Binding a helical surface on a phosphoadenosine phosphosulfate reductase family protein

A surface that mixes aliphatic and aromatic side chains with glutamates and glutamines poses a double problem: a partner must match its shape while compensating for the water it displaces from polar groups. Here the surface belongs to a phosphoadenosine phosphosulfate reductase family protein from Gammaproteobacteria, and the partner is a 69-residue minibinder. All structures and binding effects described are computed predictions, not measurements.

The target sequence, possibly a single domain: NQFVLSSSLGIQAAVCLPLLTRQYPDIPVILTETGYLFPETYQFIDELTSSLQLNLIVYRAEISSSWQEARSGKLWLQGIEGIERYNQINKDAPMERALKELQAKTWFAGLRLQQ

The starting binder: SLHKTFNKMKDFIQYIIKRFQKAMKKKYGGKKVSIKQSLSDIEDFLEDNGYFDRFEKLLKQYEKEAASQ

Computed backbone of the complex, before any changes:
Amino acid sequence: NQFVLSSSLGIQAAVCLPLLTRQYPDIPVILTETGYLFPETYQFIDELTSSLQLNLIVYRAEISSSWQEARSGKLWLQGIEGIERYNQINKDAPMERALKELQAKTWFAGLRLQQ
Amino acid sequence: SLHKTFNKMKDFIQYIIKRFQKAMKKKYGGKKVSIKQSLSDIEDFLEDNGYFDRFEKLLKQYEKEAASQ
């Protein structure tokens, strides 16, 4: 498939996905799971995935959040450079890996077109 | 209950789906449109009808009830 959808599964995605999946039921939905979501968010993701029969594909950083903290501390508390490094490890790199492994041609981030 | 709140969300989603499908049939007559156009139409439809705001209330209720269990 040429198209993938990445989603934080926030409010806009949760309402848009039902409409989109009626037309494209097998569209891969990529969740970049950082390890820092609230338990309630995981419960909602499970309910939504089951209800819509989503093709949910979860990607994570190559090392766990605990191992990252042991190596580098809490990056999000280390200024702009720390935040950028946090995002690279936990969001950007897993997303790049997902796009490559799924052979995606077109990527929708949030429900906005990205190329 | 948490299950009941999720069922209210599901009922609202089904209502929205039916209305969206009717609007798209009227607009395109059953012709297939690109995924890019579908996403644009979906966003416009939900925004124009205030459905993002209405769904947000249900989702916040769901999250509050889940946190209390």

Binder helix 1 runs from target Phe44 to Leu19, the following loop and helix 2 cover target Tyr24, Phe108 and Cys16, and helix 3 returns across target Val15 and Ile11. Each variant alters the current lead, the best binder so far, and is compared with it.

The first variant combines F6M and I13L in helix 1, where Phe6 lies against target Phe44, Glu47 and Ser51, and Ile13 against target Pro18. The modelled interface improves, and both substitutions are kept. Met6 gives up Ser51, but Leu13 adds target Val15, and binder Phe45 reaches target Leu19. The reshaped side chains may let the helices settle closer.

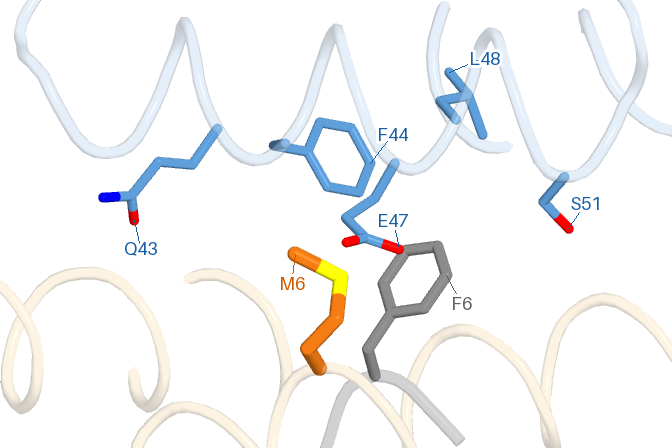
F6M is shown with target Phe44, Glu47 and Ser51, the old side chain gray, the new one orange and target residues blue. These views use one predicted model apiece and draw its polar contacts as dashes; the text follows the consensus of the predictions, so the two can differ.

Next come I35V, L46Y and F52Y. Ile35 contacts target Phe3, Tyr24 and Phe108, while Leu46 in helix 2 and Phe52 in helix 3 share target Val15 and Cys16. The set is expected to hurt greatly. No reliable binding arrangement emerges; burying tyrosine hydroxyls against a nonpolar patch is one possible cause.

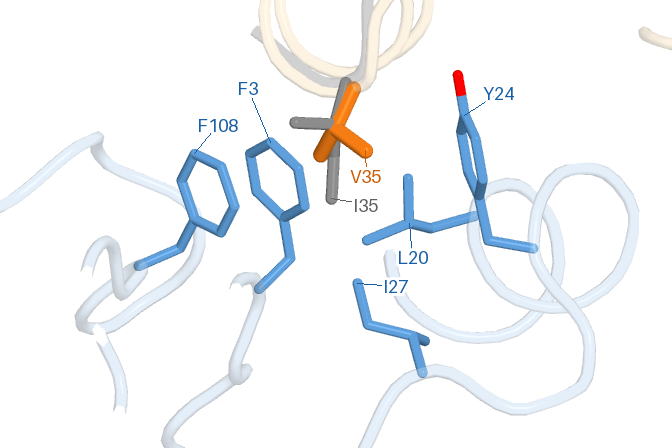
I35V appears among target Phe3, Tyr24 and Phe108.

I16L, K36E and L59Y alter one residue per helix, respectively touching target Leu19, Phe108 and Ile11. The modelled interface improves, and all three enter the current lead. Tyr59 spans target Ile11 and Phe44, whereas Leu16 only grazes the surface, Glu36 has no stable partner, and binder Ser38 loses its hydrogen bond to target Gln23. The added ring plausibly outweighs these losses, though it is not tested alone.

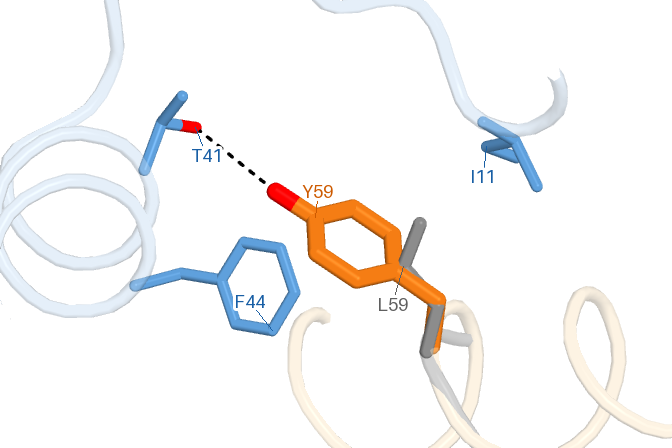
L59Y is drawn beside target Ile11, Thr41 and Phe44.

Another variant carries M6F, F55W and Y59H. Met6 touches target Phe44 and Glu47; Phe55 and Tyr59 both bridge target Ile11 and Phe44, with Phe55 also covering Ala14 and Val15. The modelled interface deteriorates. Trp55 gains a hydrogen bond to the Ile11 backbone, but neither it nor His59 holds Phe44, suggesting that the bond cannot replace the aromatic packing.

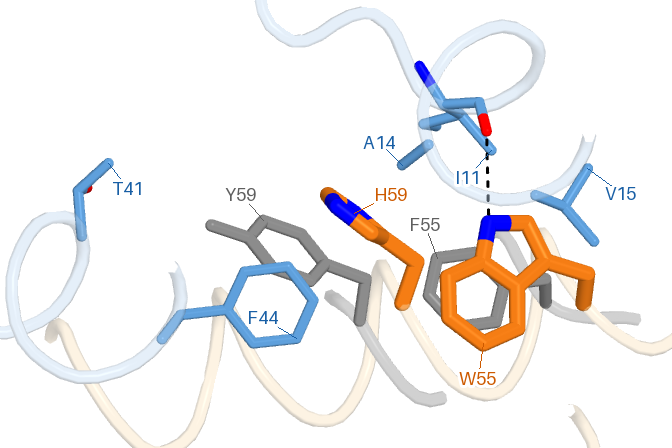
F55W and Y59H are shown with target Ile11, Val15 and Phe44.

E36L changes a residue without a steady contact, and F52Q replaces a ring resting on target Gln12 and Cys16. Together they are expected to hurt severely. The binder can no longer be placed with confidence, perhaps because an amide poorly replaces the ring's nonpolar face.

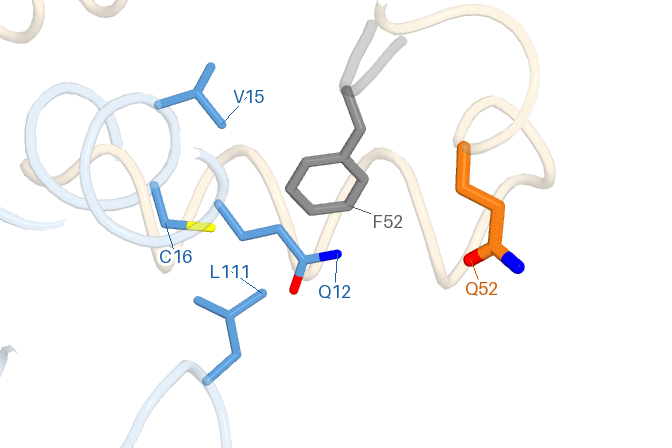
F52Q, overlaid on the earlier pose, appears near target Gln12, Val15 and Cys16.

F55M and Y59L exchange the helix 3 rings over target Ile11 and Phe44 for nonaromatic chains. Here the modelled interface deteriorates. Leu59 keeps both partners, but Met55 holds only target Val15. Gains elsewhere, including the restored hydrogen bond from binder Ser38, apparently cannot offset the reduced coverage.

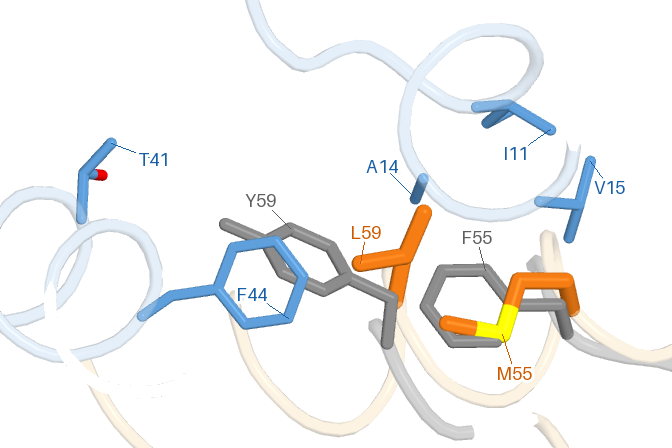
F55M and Y59L are drawn with target Ile11, Val15 and Phe44.

H3K and K32P, at positions lacking stable contacts, accompany M6F, which faces target Phe44 and Glu47. This combination is expected to hurt. Phe6 retains those partners, Lys3 and Pro32 stay unengaged, and the binder shifts, adding hydrogen bonds to target Tyr24. The contacts do not explain the decline.

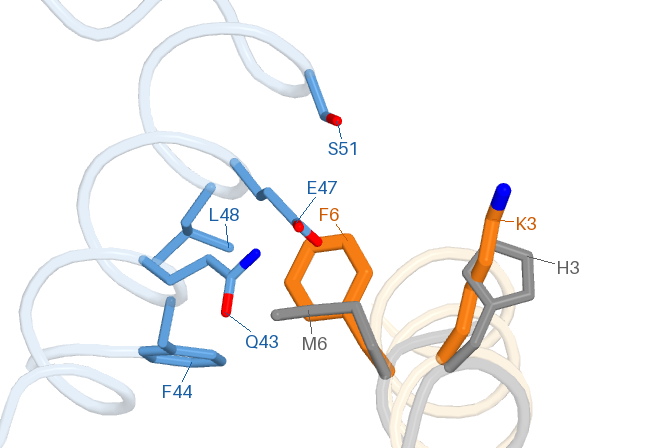
M6F and H3K are shown with target Gln43, Phe44 and Glu47.

S34M alters a loop serine that brushes target Tyr24, while F52Q removes the ring from target Gln12 and Cys16. The modelled interface deteriorates sharply, leaving no dependable pose. Both variants containing Gln52 behave alike, which casts suspicion on it without clearing Met34.

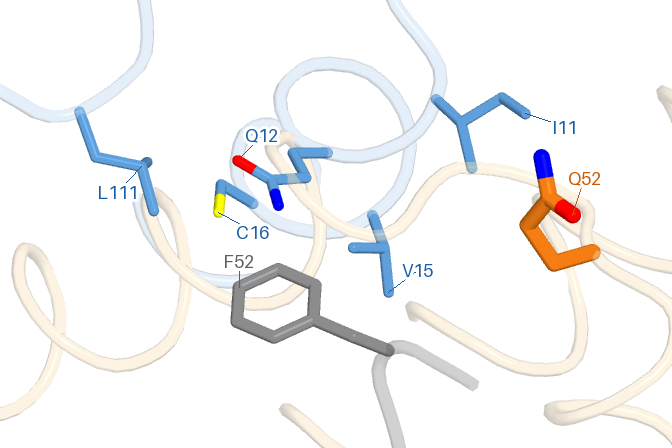
F52Q is superimposed on the earlier pose beside target Gln12, Val15 and Cys16.

In the variant with L13V, E43M and F52N, the outgoing Leu13 meets target Pro18, Glu43 skims target Arg112, and Phe52 covers target Gln12 and Cys16. The substitutions are expected to hurt. In a shifted pose, Val13 keeps Pro18, while Met43 and Asn52 make only glancing contact. Lost packing at position 52 is again a plausible cause.

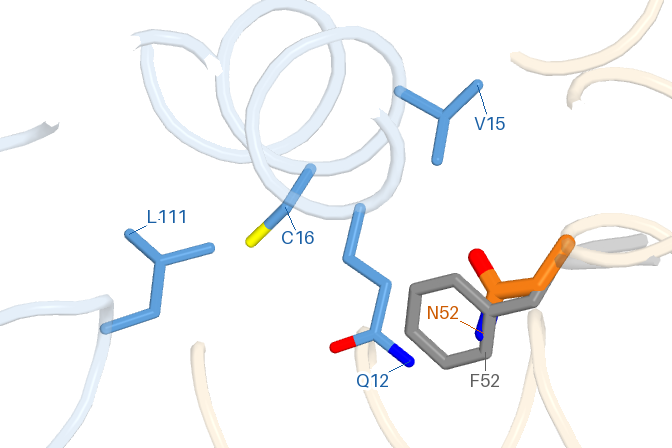
F52N appears with target Gln12, Val15 and Cys16.

K10H, L13F and S34I replace a lysine salt-bridged to target Glu47, the leucine on target Pro18 and the serine beside target Tyr24. A large deterioration of the modelled interface follows. With no trustworthy pose to inspect, crowding at position 13 or 34 remains a conjecture.

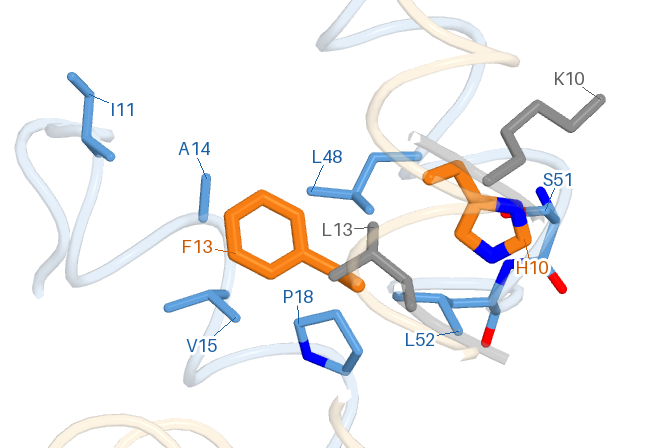
L13F and K10H are laid onto the earlier pose near target Pro18, Leu48 and Leu52.

I17F changes a helix 1 residue touching target Pro18, Leu19 and Arg22, and E56K reverses a charge beside target Ile11. Predicted binding is essentially unchanged, so the current lead stays. The binder nevertheless moves: Phe17 meets target Ile11, Gln12, Val15 and Leu113, and Lys56 meets target Gln23. This suggests an alternative fit rather than tolerance within the original one.

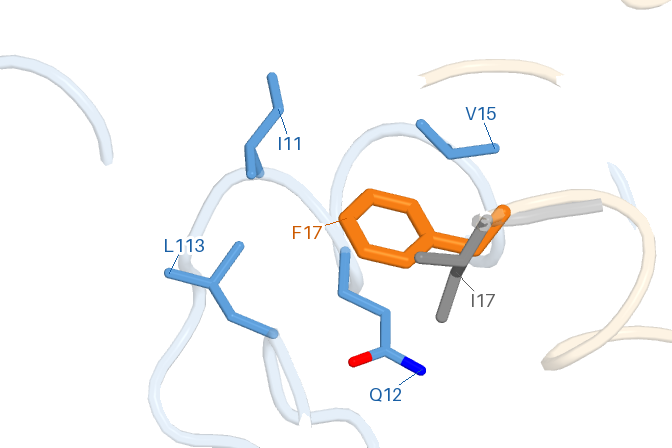
I17F is shown with target Ile11, Gln12, Val15 and Leu113, the old binder overlaid on the new pose.

K10I removes the salt bridge to target Glu47, while I35P replaces a residue nestled among target Phe3, Tyr24 and Phe108, its backbone hydrogen-bonded to Tyr24. The pair is expected to help and is carried forward. Ile10 lies against Glu47, and binder Leu13 and Gln14 reach target Leu52. Pro35 loses the hydrogen bond but keeps the aromatic partners and adds target Ile27. Proline often suits the start of a helix, and broader packing at either site may repay the lost polar interactions.

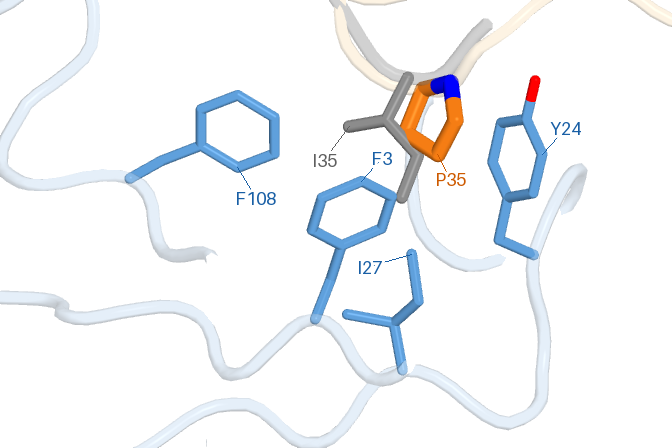
I35P is drawn among target Phe3, Tyr24, Ile27 and Phe108.

L13E, V33A and F52L follow. Leu13 now touches target Val15 and Leu52, the Val33 backbone bonds to target Tyr24, and Phe52 still covers target Gln12 and Cys16. The modelled interface deteriorates markedly. Ala33 preserves the bond and binder Leu52 finds target Gln12, Val15 and Leu113, but Glu13 holds only target Pro18 and other helix 1 contacts disappear. A carboxylate in nonpolar surroundings may be loosening that helix.

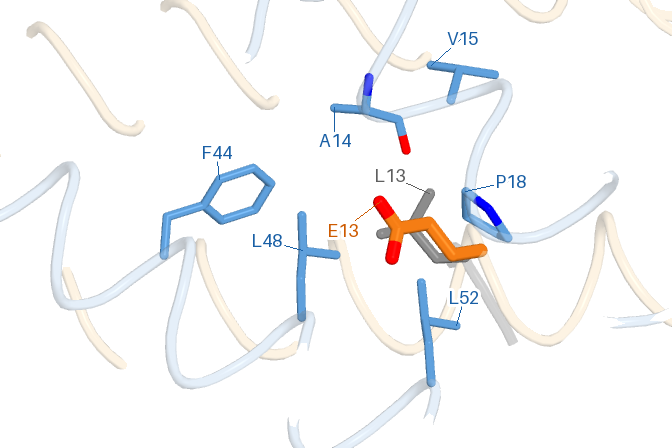
L13E appears beside target Val15, Pro18 and Leu52.

L2Y alters a residue that grazes target Gln43, and I10E one that rests on target Glu47. These are expected to hurt substantially. Tyr2 remains peripheral, while Glu10 brings negative charge close to Glu47, and contacts with target Leu52 vanish. Repulsion is the likelier explanation.

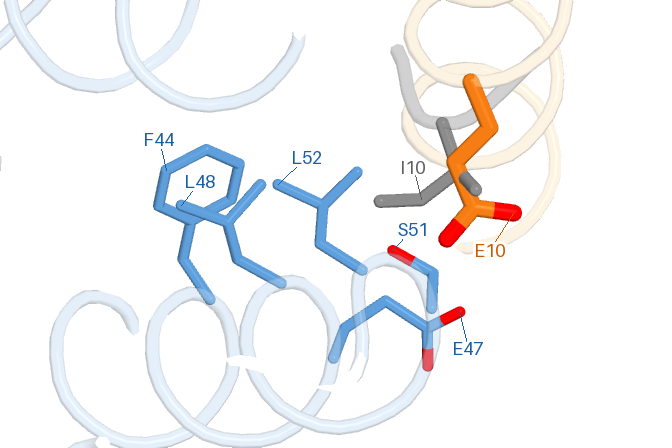
I10E is shown with target Phe44, Glu47 and Leu52.

L13R and I17N replace the leucine on target Val15 and Leu52 and the isoleucine on target Pro18, Leu19 and Arg22. The modelled interface deteriorates greatly. Arg13 contacts target Pro18 and Leu48 and forms a salt bridge with Glu47, while Asn17 retains only Leu19. The ion pair seems insufficient to pay for placing polar groups along this hydrophobic face.

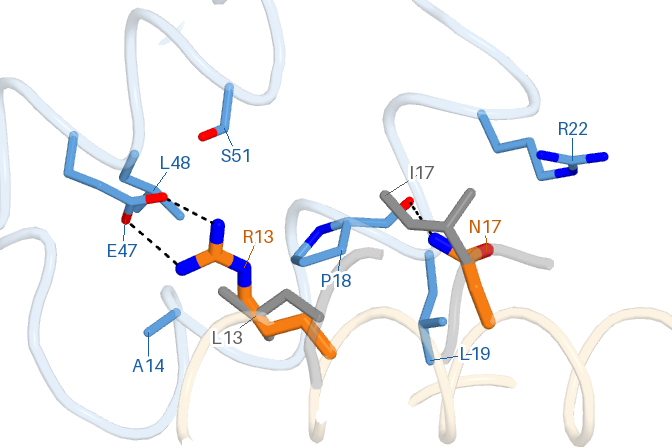
L13R and I17N are drawn with target Pro18, Leu19, Glu47 and Leu48.

S34F changes the serine whose backbone now bonds to target Tyr24, and A66N a helix 3 alanine against target Glu40. The pair is expected to hurt badly, and no credible complex is obtained. Either small residue may occupy a place with little room to spare.

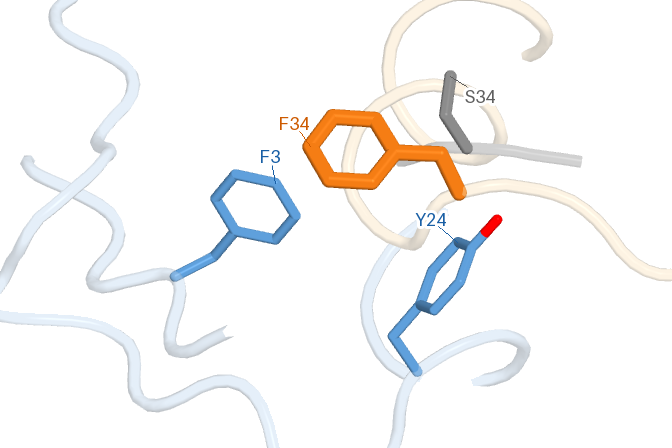
S34F, placed on the earlier pose, appears beside target Phe3 and Tyr24.

The best design overall carries F6M, K10I, I13L, I16L, I35P, K36E and L59Y. Its interface is confidently modelled and predicted to be far better than the starting one.

Its sequence is: SLHKTMNKMIDFLQYLIKRFQKAMKKKYGGKKVSPEQSLSDIEDFLEDNGYFDRFEKLYKQYEKEAASQ

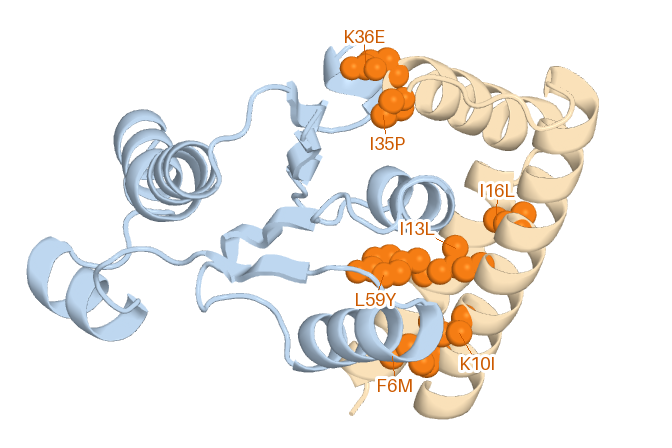
The final complex shows the target in pale blue and the binder in pale orange, with side chains that differ from the start as orange spheres.

The predictions favor broad nonpolar coverage of this target, although every substitution is assessed in combination with others. On helix 1, they favor Met6 and Ile10 near target Glu47, with aliphatic Leu13 and Ile17 along the target helix bearing Val15 and Leu19. On helix 2, Pro35 fits the aromatic cluster around target Tyr24, while Ile42 and Leu46 cover target Cys16 and Leu19. Helix 3 does best with Phe52 on target Gln12 and Cys16, and with Phe55 and Tyr59 bridging target Ile11 and Phe44. The predictions disfavor binders with an acid at position 10, charge at 13, bulk at 34, a replacement for Phe52, or new polar bonds bought at the expense of hydrophobic packing.